A threonine on a strand of the target, a NIPSNAP family protein, offered both its side chain and its backbone for hydrogen bonding. The starting design, an 80-residue minibinder, laid its third helix across this spot. All structures and binding effects described here were computed, and none was measured.

Target sequence: MGEVSYSAIDRAYPYQVALPDDICCMHNLTLIMEFCETRGLHHLTQHVTAVWPNGKQEHYRLHCFADLASAEPFRDHFGGVMFDPKRDRENSRARGAWHRKDEYKRILESGPLRVPEILRV

Starting binder: GFEEAFRSLKRTLRRSRRNGADAKIAFAFYRFFENALFALAPGMSRREIRAFVRVLNFLQSYAHNRRVLEKLEREEGLAQ

Here is the predicted structure of the unmutated complex.
Amino acid sequence: MGEVSYSAIDRAYPYQVALPDDICCMHNLTLIMEFCETRGLHHLTQHVTAVWPNGKQEHYRLHCFADLASAEPFRDHFGGVMFDPKRDRENSRARGAWHRKDEYKRILESGPLRVPEILRV
Amino acid sequence: GFEEAFRSLKRTLRRSRRNGADAKIAFAFYRFFENALFALAPGMSRREIRAFVRVLNFLQSYAHNRRVLEKLEREEGLAQ
């Protein structure tokens, strides 16, 4: 089994929860992986760049699941926004940016997750 | 510069995939770079810290995805 491309992930694991990348790192990613493992959820991650109307950009981590029934408990526990790669990626391309329509707000806490101190500045 | 070094890291991991060692190597690099980040952070700029974390996030995601897919292959084999 080799590295899986973004388009293959989007095709097989289309139910995706988007959270800011900096809240999904270090200890927080361990919490996320333990949550999925203890519940038998097959969880893959990938990336998208979110771009807001004011030009602000942030890296987001996509938590990808094969079905909605797996994605829903994840989102209920950790928060985040449901991401649809066909709707939300620019031109539906695997590396396409996510053009947000809302006002930018930096997320420092989401469910049990907190942005690590080294990244809060 | 940084982008070239990052590309080189990705190539190294792709080469190590042939031996099935890539997830283990990615995790080992993650542990080393995480320790280095915390040891060096007082002298690093905000931009440098964010670049470092971006490498960490790549390594962690790579290792995670590889382990999940390997587990699925084993589970499919056992179901037969």

Each variant was compared with the baseline, the best design up to that point.

## Variant 1: His64Arg+Leu69Lys+Glu75Ser

On binder helix 3, His64 touched target Met33 and hydrogen-bonded to target His43, Leu69 lay against target Met1 and Leu44, and Glu75 had no stable partner. The predicted change in binding was a decrease. The pose shifted, Arg64 lacked the bond to the His43 backbone, and Lys69 moved to target Glu3 and Val4. A looser hold around target His43 and Leu44 may explain the loss.

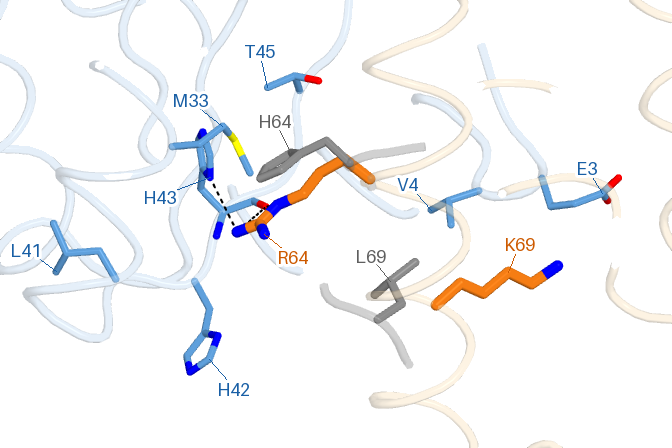
His64Arg+Leu69Lys near target Glu3, Val4, Met33 and His43, with old side chains gray, new ones orange and target residues blue. In every panel, a dashed line is a polar contact in that particular model; the discussion ignores those that don't recur across predictions.

## Variant 2: Arg46His

Binder Arg46, early in helix 3, rested on target Val121. The computed call was no difference. Histidine kept that contact, suggesting that it did not require arginine's length or charge.

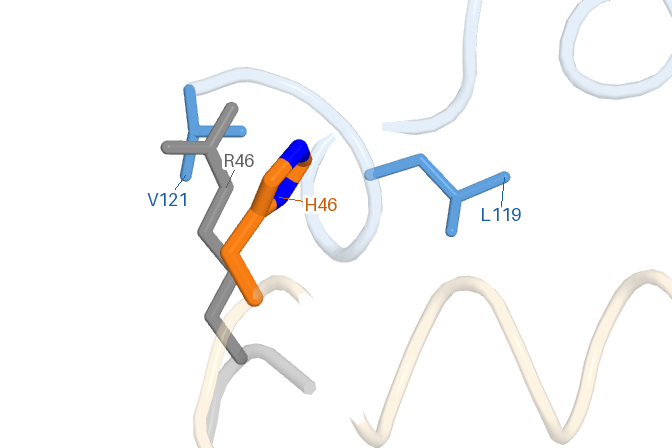
Arg46His beside target Leu119 and Val121.

## Variant 3: Asn35Arg+Arg46Gln+Phe58His

Binder Asn35 (helix 2) and Phe58 (helix 3) made no lasting contact, while Arg46 touched target Val121. In a word, the prediction was better, and this became the baseline. Gln46 kept Val121 and hydrogen-bonded to the backbone of target Ile118. Binder Arg50 and Asn57 gained bonds to target Val121 and Arg61, respectively. Arg35 and His58 remained unengaged, so glutamine's amide was a plausible contributor, though never tested alone.

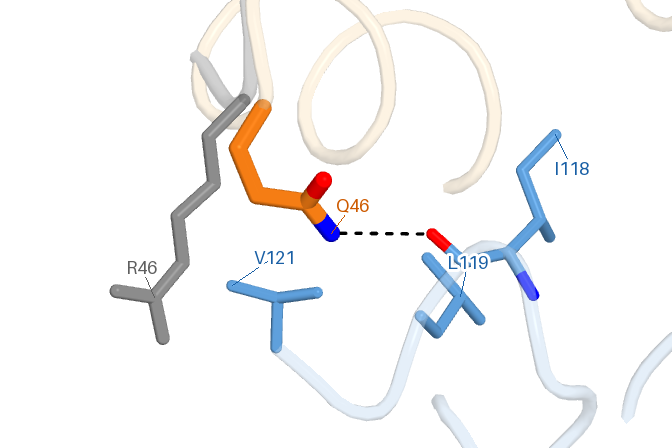
Arg46Gln beside target Ile118, Leu119 and Val121.

## Variant 4: Arg54Phe+Glu73Ala+Gly77Arg

On binder helix 3, Arg54 formed a salt bridge with target Asp21 and touched target His47 and His59. Glu73 grazed target Met1, and Gly77 had no partner. The variant was predicted to bind much like the baseline. Phe54 retained both histidine contacts, while Ala73 and Arg77 stayed free. Aromatic packing may have offset the lost salt bridge.

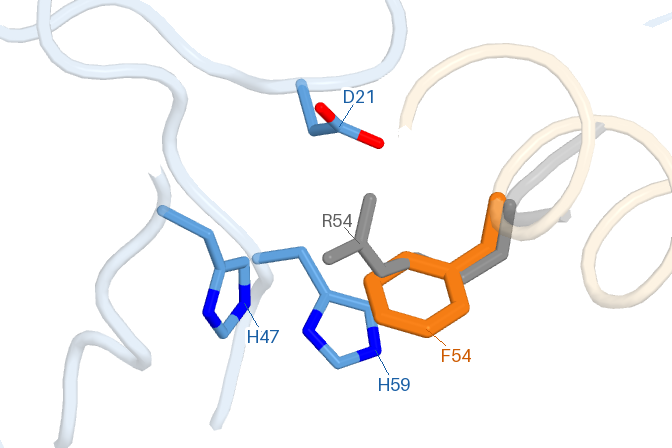
Arg54Phe with target Asp21, His47 and His59.

## Variant 5: Arg17Ser+Asn65Asp+Leu72Val

Binder Arg17 (helix 1) brushed target Gly2. On helix 3, Asn65 lay against target Leu44 and bonded to the backbone of target Thr45, while Leu72 touched target His42. The modelled effect on binding was a decrease. Ser17 lost contact, Val72 kept it, and Asp65 added a bond to Thr45. However, binder Arg50 and Asn57 lost bonds to the target backbone. Those losses, or the cost of partly burying a charge, may have outweighed the gains.

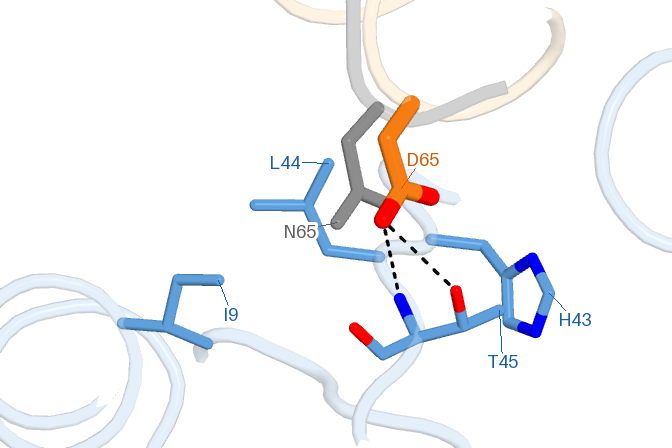
Asn65Asp near target His43, Leu44 and Thr45.

## Variant 6: Ile49Val+Gln60Arg+Tyr62Trp

Along binder helix 3, Ile49 touched target Ile118, Gln60 met target Leu29 and bonded to target Arg61, and Tyr62 touched target Glu3. The predicted call was no difference. Each replacement kept its packing partner, which may explain the tolerance. Arg60 dropped the bond to Arg61, but binder Ser61 picked one up.

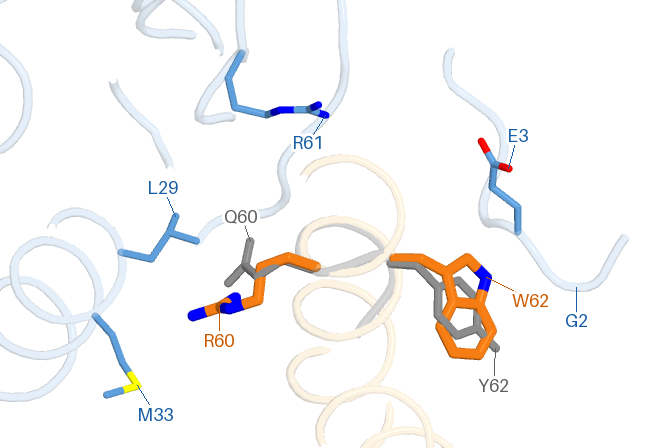
Gln60Arg+Tyr62Trp with target Glu3, Leu29 and Arg61.

## Variant 7: Arg66Met

Binder Arg66, on helix 3, only skimmed target Met1 and Gly2. In a word, the prediction was neutral. Met66 still grazed Met1, and so marginal a contact probably contributed little with either side chain.

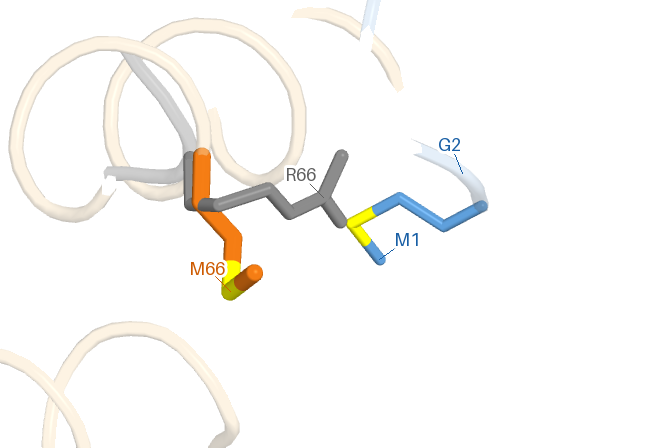
Arg66Met near target Met1 and Gly2.

## Variant 8: Asn65Phe

Binder Asn65 sat against target Leu44 and hydrogen-bonded to the Thr45 backbone beside it. With phenylalanine, the binder was predicted to hold the target far more loosely. No reliable pose emerged, so the new contacts were unknown. The ring could not replace the amide's hydrogen bond and was probably too bulky.

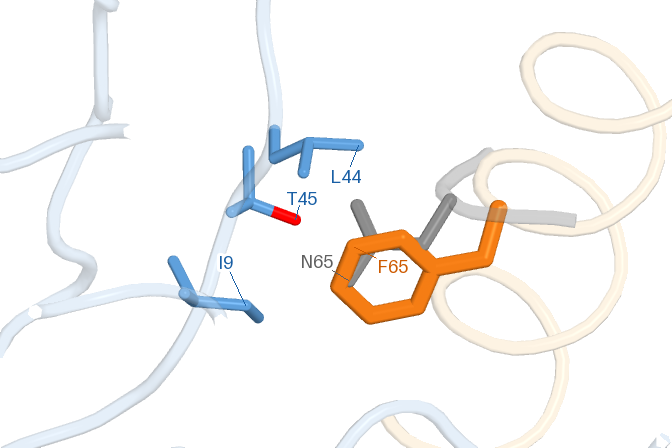
Asn65Phe, laid onto the earlier design's pose, near target Ile9, Leu44 and Thr45.

## Variant 9: Leu37Lys+Leu69His+Glu73Gln

Binder Leu37 (helix 2) leaned on target Ile118, Leu69 touched target Val4, and Glu73 brushed target Met1. The predicted change in binding was a large decrease. Lys37 and His69 kept their partners and Gln73 had none, but binder Phe38 lost target Met26 and Ile118. Lysine's charge may have disrupted this hydrophobic cluster, although its effect was not isolated.

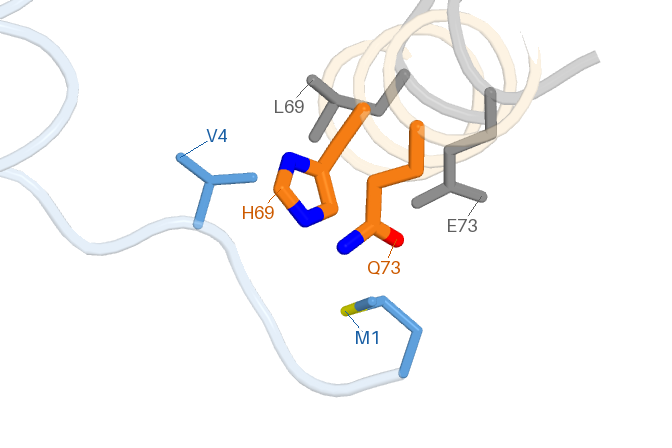
Leu69His+Glu73Gln near target Met1 and Val4.

## Variant 10: Gln60Trp+Tyr62Lys+Asn65Phe

Binder Gln60 contacted target Leu29 and Arg61, Tyr62 met target Glu3, and Asn65 engaged target Leu44 and Thr45. The computed call was far worse. The binder could not be placed with confidence. Asn65Phe alone had done similar damage, leaving the other mutations' effects unresolved.

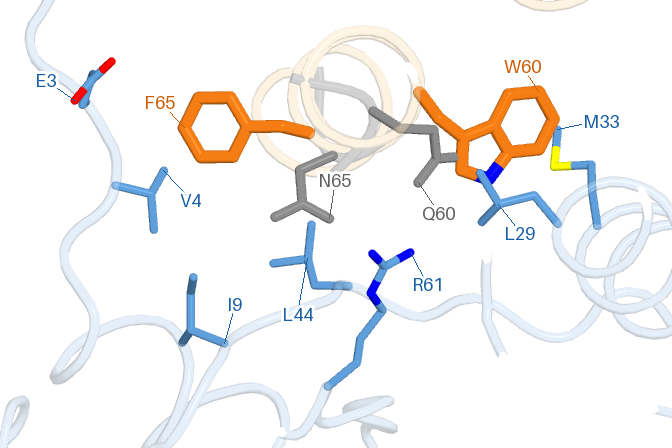
Gln60Trp+Asn65Phe with target Leu29, Met33, Leu44 and Arg61.

## Variant 11: Arg54Leu+Asn65Met+Leu69Tyr

Binder Arg54 engaged target Asp21, His47 and His59, Asn65 held target Leu44 and Thr45, and Leu69 touched target Val4. Summed up in a word, the prediction was worse. In a shifted pose, Leu54 scarcely reached Asp21, Met65 moved to target Met1, and Tyr69 had no stable contact. Replacing polar contacts with nonpolar side chains may have let the helix slip.

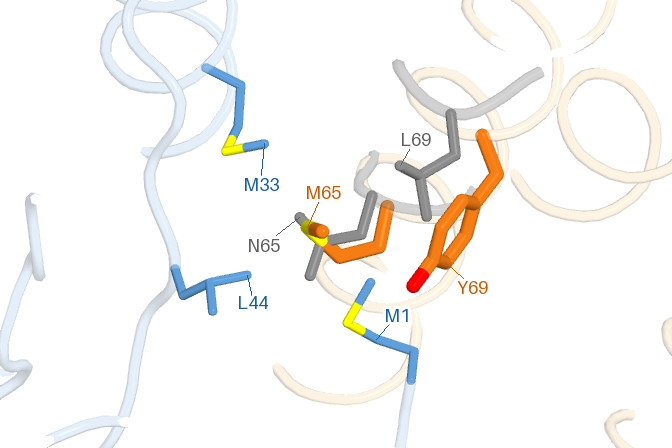
Asn65Met+Leu69Tyr near target Met1, Met33 and Leu44, with the old binder laid onto the new pose.

## Variant 12: Glu73Arg

Binder Glu73, late in helix 3, lightly touched target Met1. The variant was expected to bind about as tightly as the baseline. Arg73 found no steady partner, so the charge reversal probably lay too far out to matter.

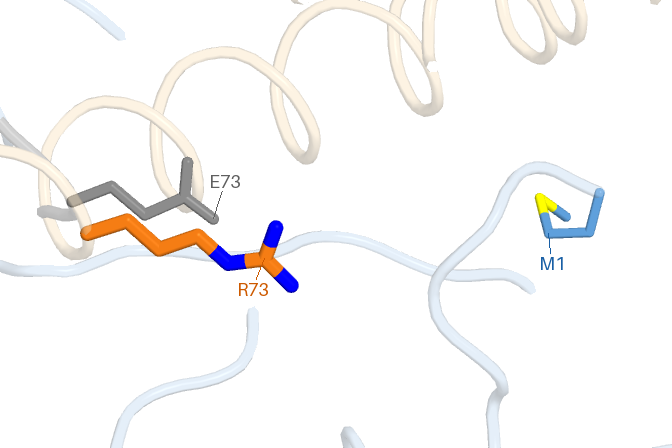
Glu73Arg near target Met1.

## Variant 13: Ile49Met+Ser61Leu+Arg66Tyr

Binder Ile49 touched target Ile118, Ser61 bonded to the backbone and side chain of target Thr45, and Arg66 skimmed target Met1 and Gly2. The computed change in binding was a decrease. Met49 kept Ile118, Tyr66 reached target Val4, and Leu61 pressed against target Thr45, Gln46 and Arg61. The added packing probably failed to compensate for losing serine's hydroxyl, though no mutation was tested separately.

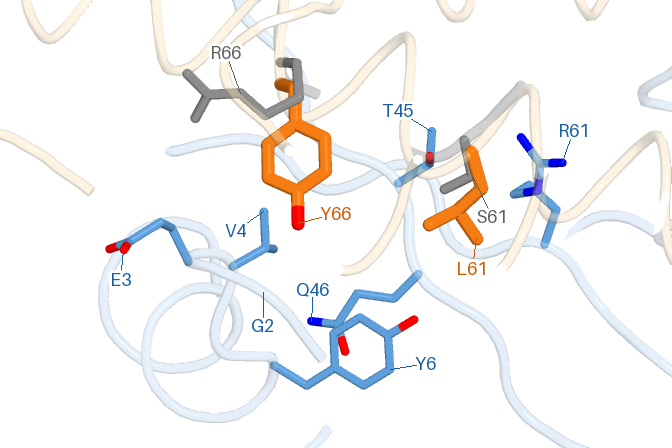
Ser61Leu+Arg66Tyr with target Val4, Thr45, Gln46 and Arg61.

## Variant 14: Arg50Leu+His64Leu+Arg66Tyr

Binder Arg50 formed a salt bridge with target Asp22 and bonded to the backbones of target Leu119 and Val121. His64 bonded to target His43, and Arg66 grazed target Met1 and Gly2. The predicted call was far worse. Leu50 hardly reached Leu119, Leu64 lay on target Thr45, and Tyr66 bonded to the Met1 and Gly2 backbones. The lost polar contacts likely mattered more than any relief from Arg50 no longer sitting near the like-charged target Arg106.

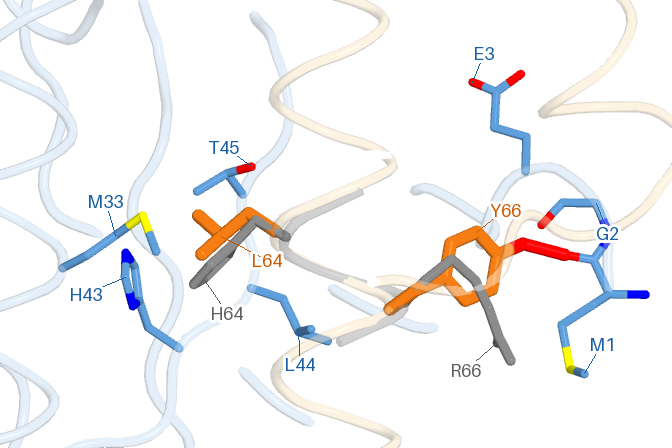
His64Leu+Arg66Tyr with target Met1, Gly2, His43 and Thr45.

## Variant 15: Leu37Trp

Binder Leu37 rested on target Ile118. In short, the prediction was far worse. Trp37 reached target Met26 as well as Ile118, but binder Phe38 lost Ile118 and binder Arg50 lost its bond to target Val121. The large ring apparently crowded its neighbours, so hydrophobicity alone seemed insufficient here.

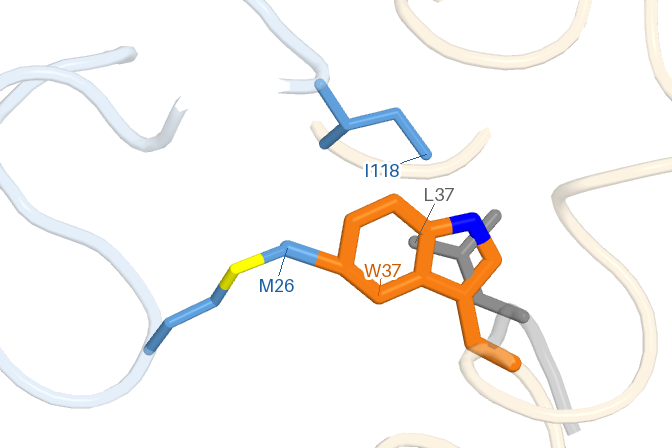
Leu37Trp with target Met26 and Ile118.

## Variant 16: Asn57Ser

Binder Asn57, midway along helix 3, hydrogen-bonded to target Asp21 and, through its own backbone, to target Arg61. With serine, the binder was predicted to hold the target more tightly, and it became the baseline. Ser57 bonded to target Asp21, His47 and Arg61. Binder His58 settled against His47, and binder Arg17 regained a salt bridge with target Glu3. The compact hydroxyl probably fitted this polar cluster better than the amide.

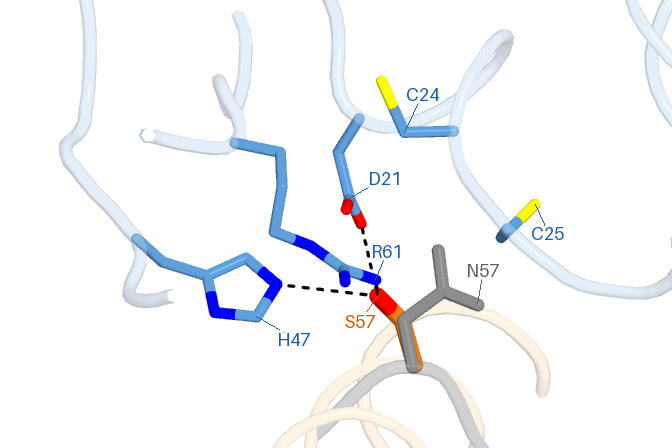
Asn57Ser among target Asp21, His47 and Arg61.

## Variant 17: Asn65Val

Binder Asn65 still touched target Leu44 and bonded to the backbone of target Thr45. The predicted change in binding was a large decrease. No trustworthy pose was found. Valine is small, so bulk alone could not explain the losses at this position. Its lack of a hydrogen-bonding side chain and its poor fit to helices were likelier causes.

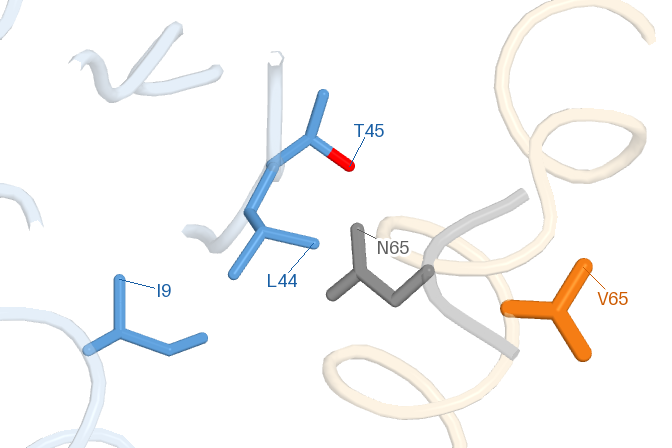
Asn65Val, laid onto the earlier design's pose, near target Ile9, Leu44 and Thr45.

## Variant 18: Phe38His+Gln60Glu+Arg67Tyr

Binder Phe38 (helix 2) covered target Met26 and Ile118. On helix 3, Gln60 contacted target Met26 and Leu29, and Arg67 formed a salt bridge with target Glu37. The computed call was no difference. His38 kept only Met26, Glu60 added a salt bridge with target Arg61, and Tyr67 touched target Met33 and hydrogen-bonded to Glu37. Binder Ser57 lost its bonds to target His47 and Arg61, so gains and losses may have cancelled.

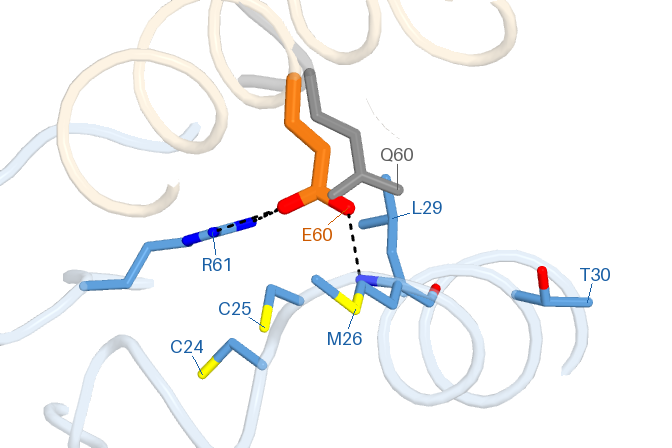
Gln60Glu with target Cys25, Met26, Leu29 and Arg61.

## The resulting design

The best design was variant 16, which carried Asn35Arg+Arg46Gln+Asn57Ser+Phe58His. It was predicted to bind far better than the start, with a confidently modelled interface.

Final binder: GFEEAFRSLKRTLRRSRRNGADAKIAFAFYRFFERALFALAPGMSQREIRAFVRVLSHLQSYAHNRRVLEKLEREEGLAQ

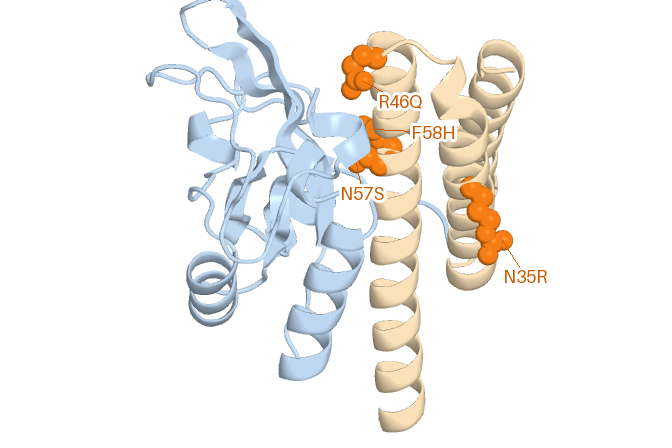
The final complex, with the target pale blue, the binder pale orange and side chains that differ from the start as orange spheres.

## What the target wanted

The predictions favored polar side chains along binder helix 3. The clearest cases were Ser57, among target Asp21, His47 and Arg61, and Asn65, against target Leu44 and Thr45. Combined mutations also pointed to Ser61 at target Thr45, His64 at target His43, and Gln46 and Arg50 along the target's C-terminal backbone. Beside these, the predictions favored a medium-sized hydrophobic residue, Leu37, on target Ile118.

Binder positions 66 and 73 tolerated single mutations, and positions 38, 49, 54, 60, 62 and 67 changed within neutral combinations. The predictions argued against nonpolar residues at 65, tryptophan and probably lysine at 37, and, less certainly, aspartate at 65 or leucine at 50, 61 or 64.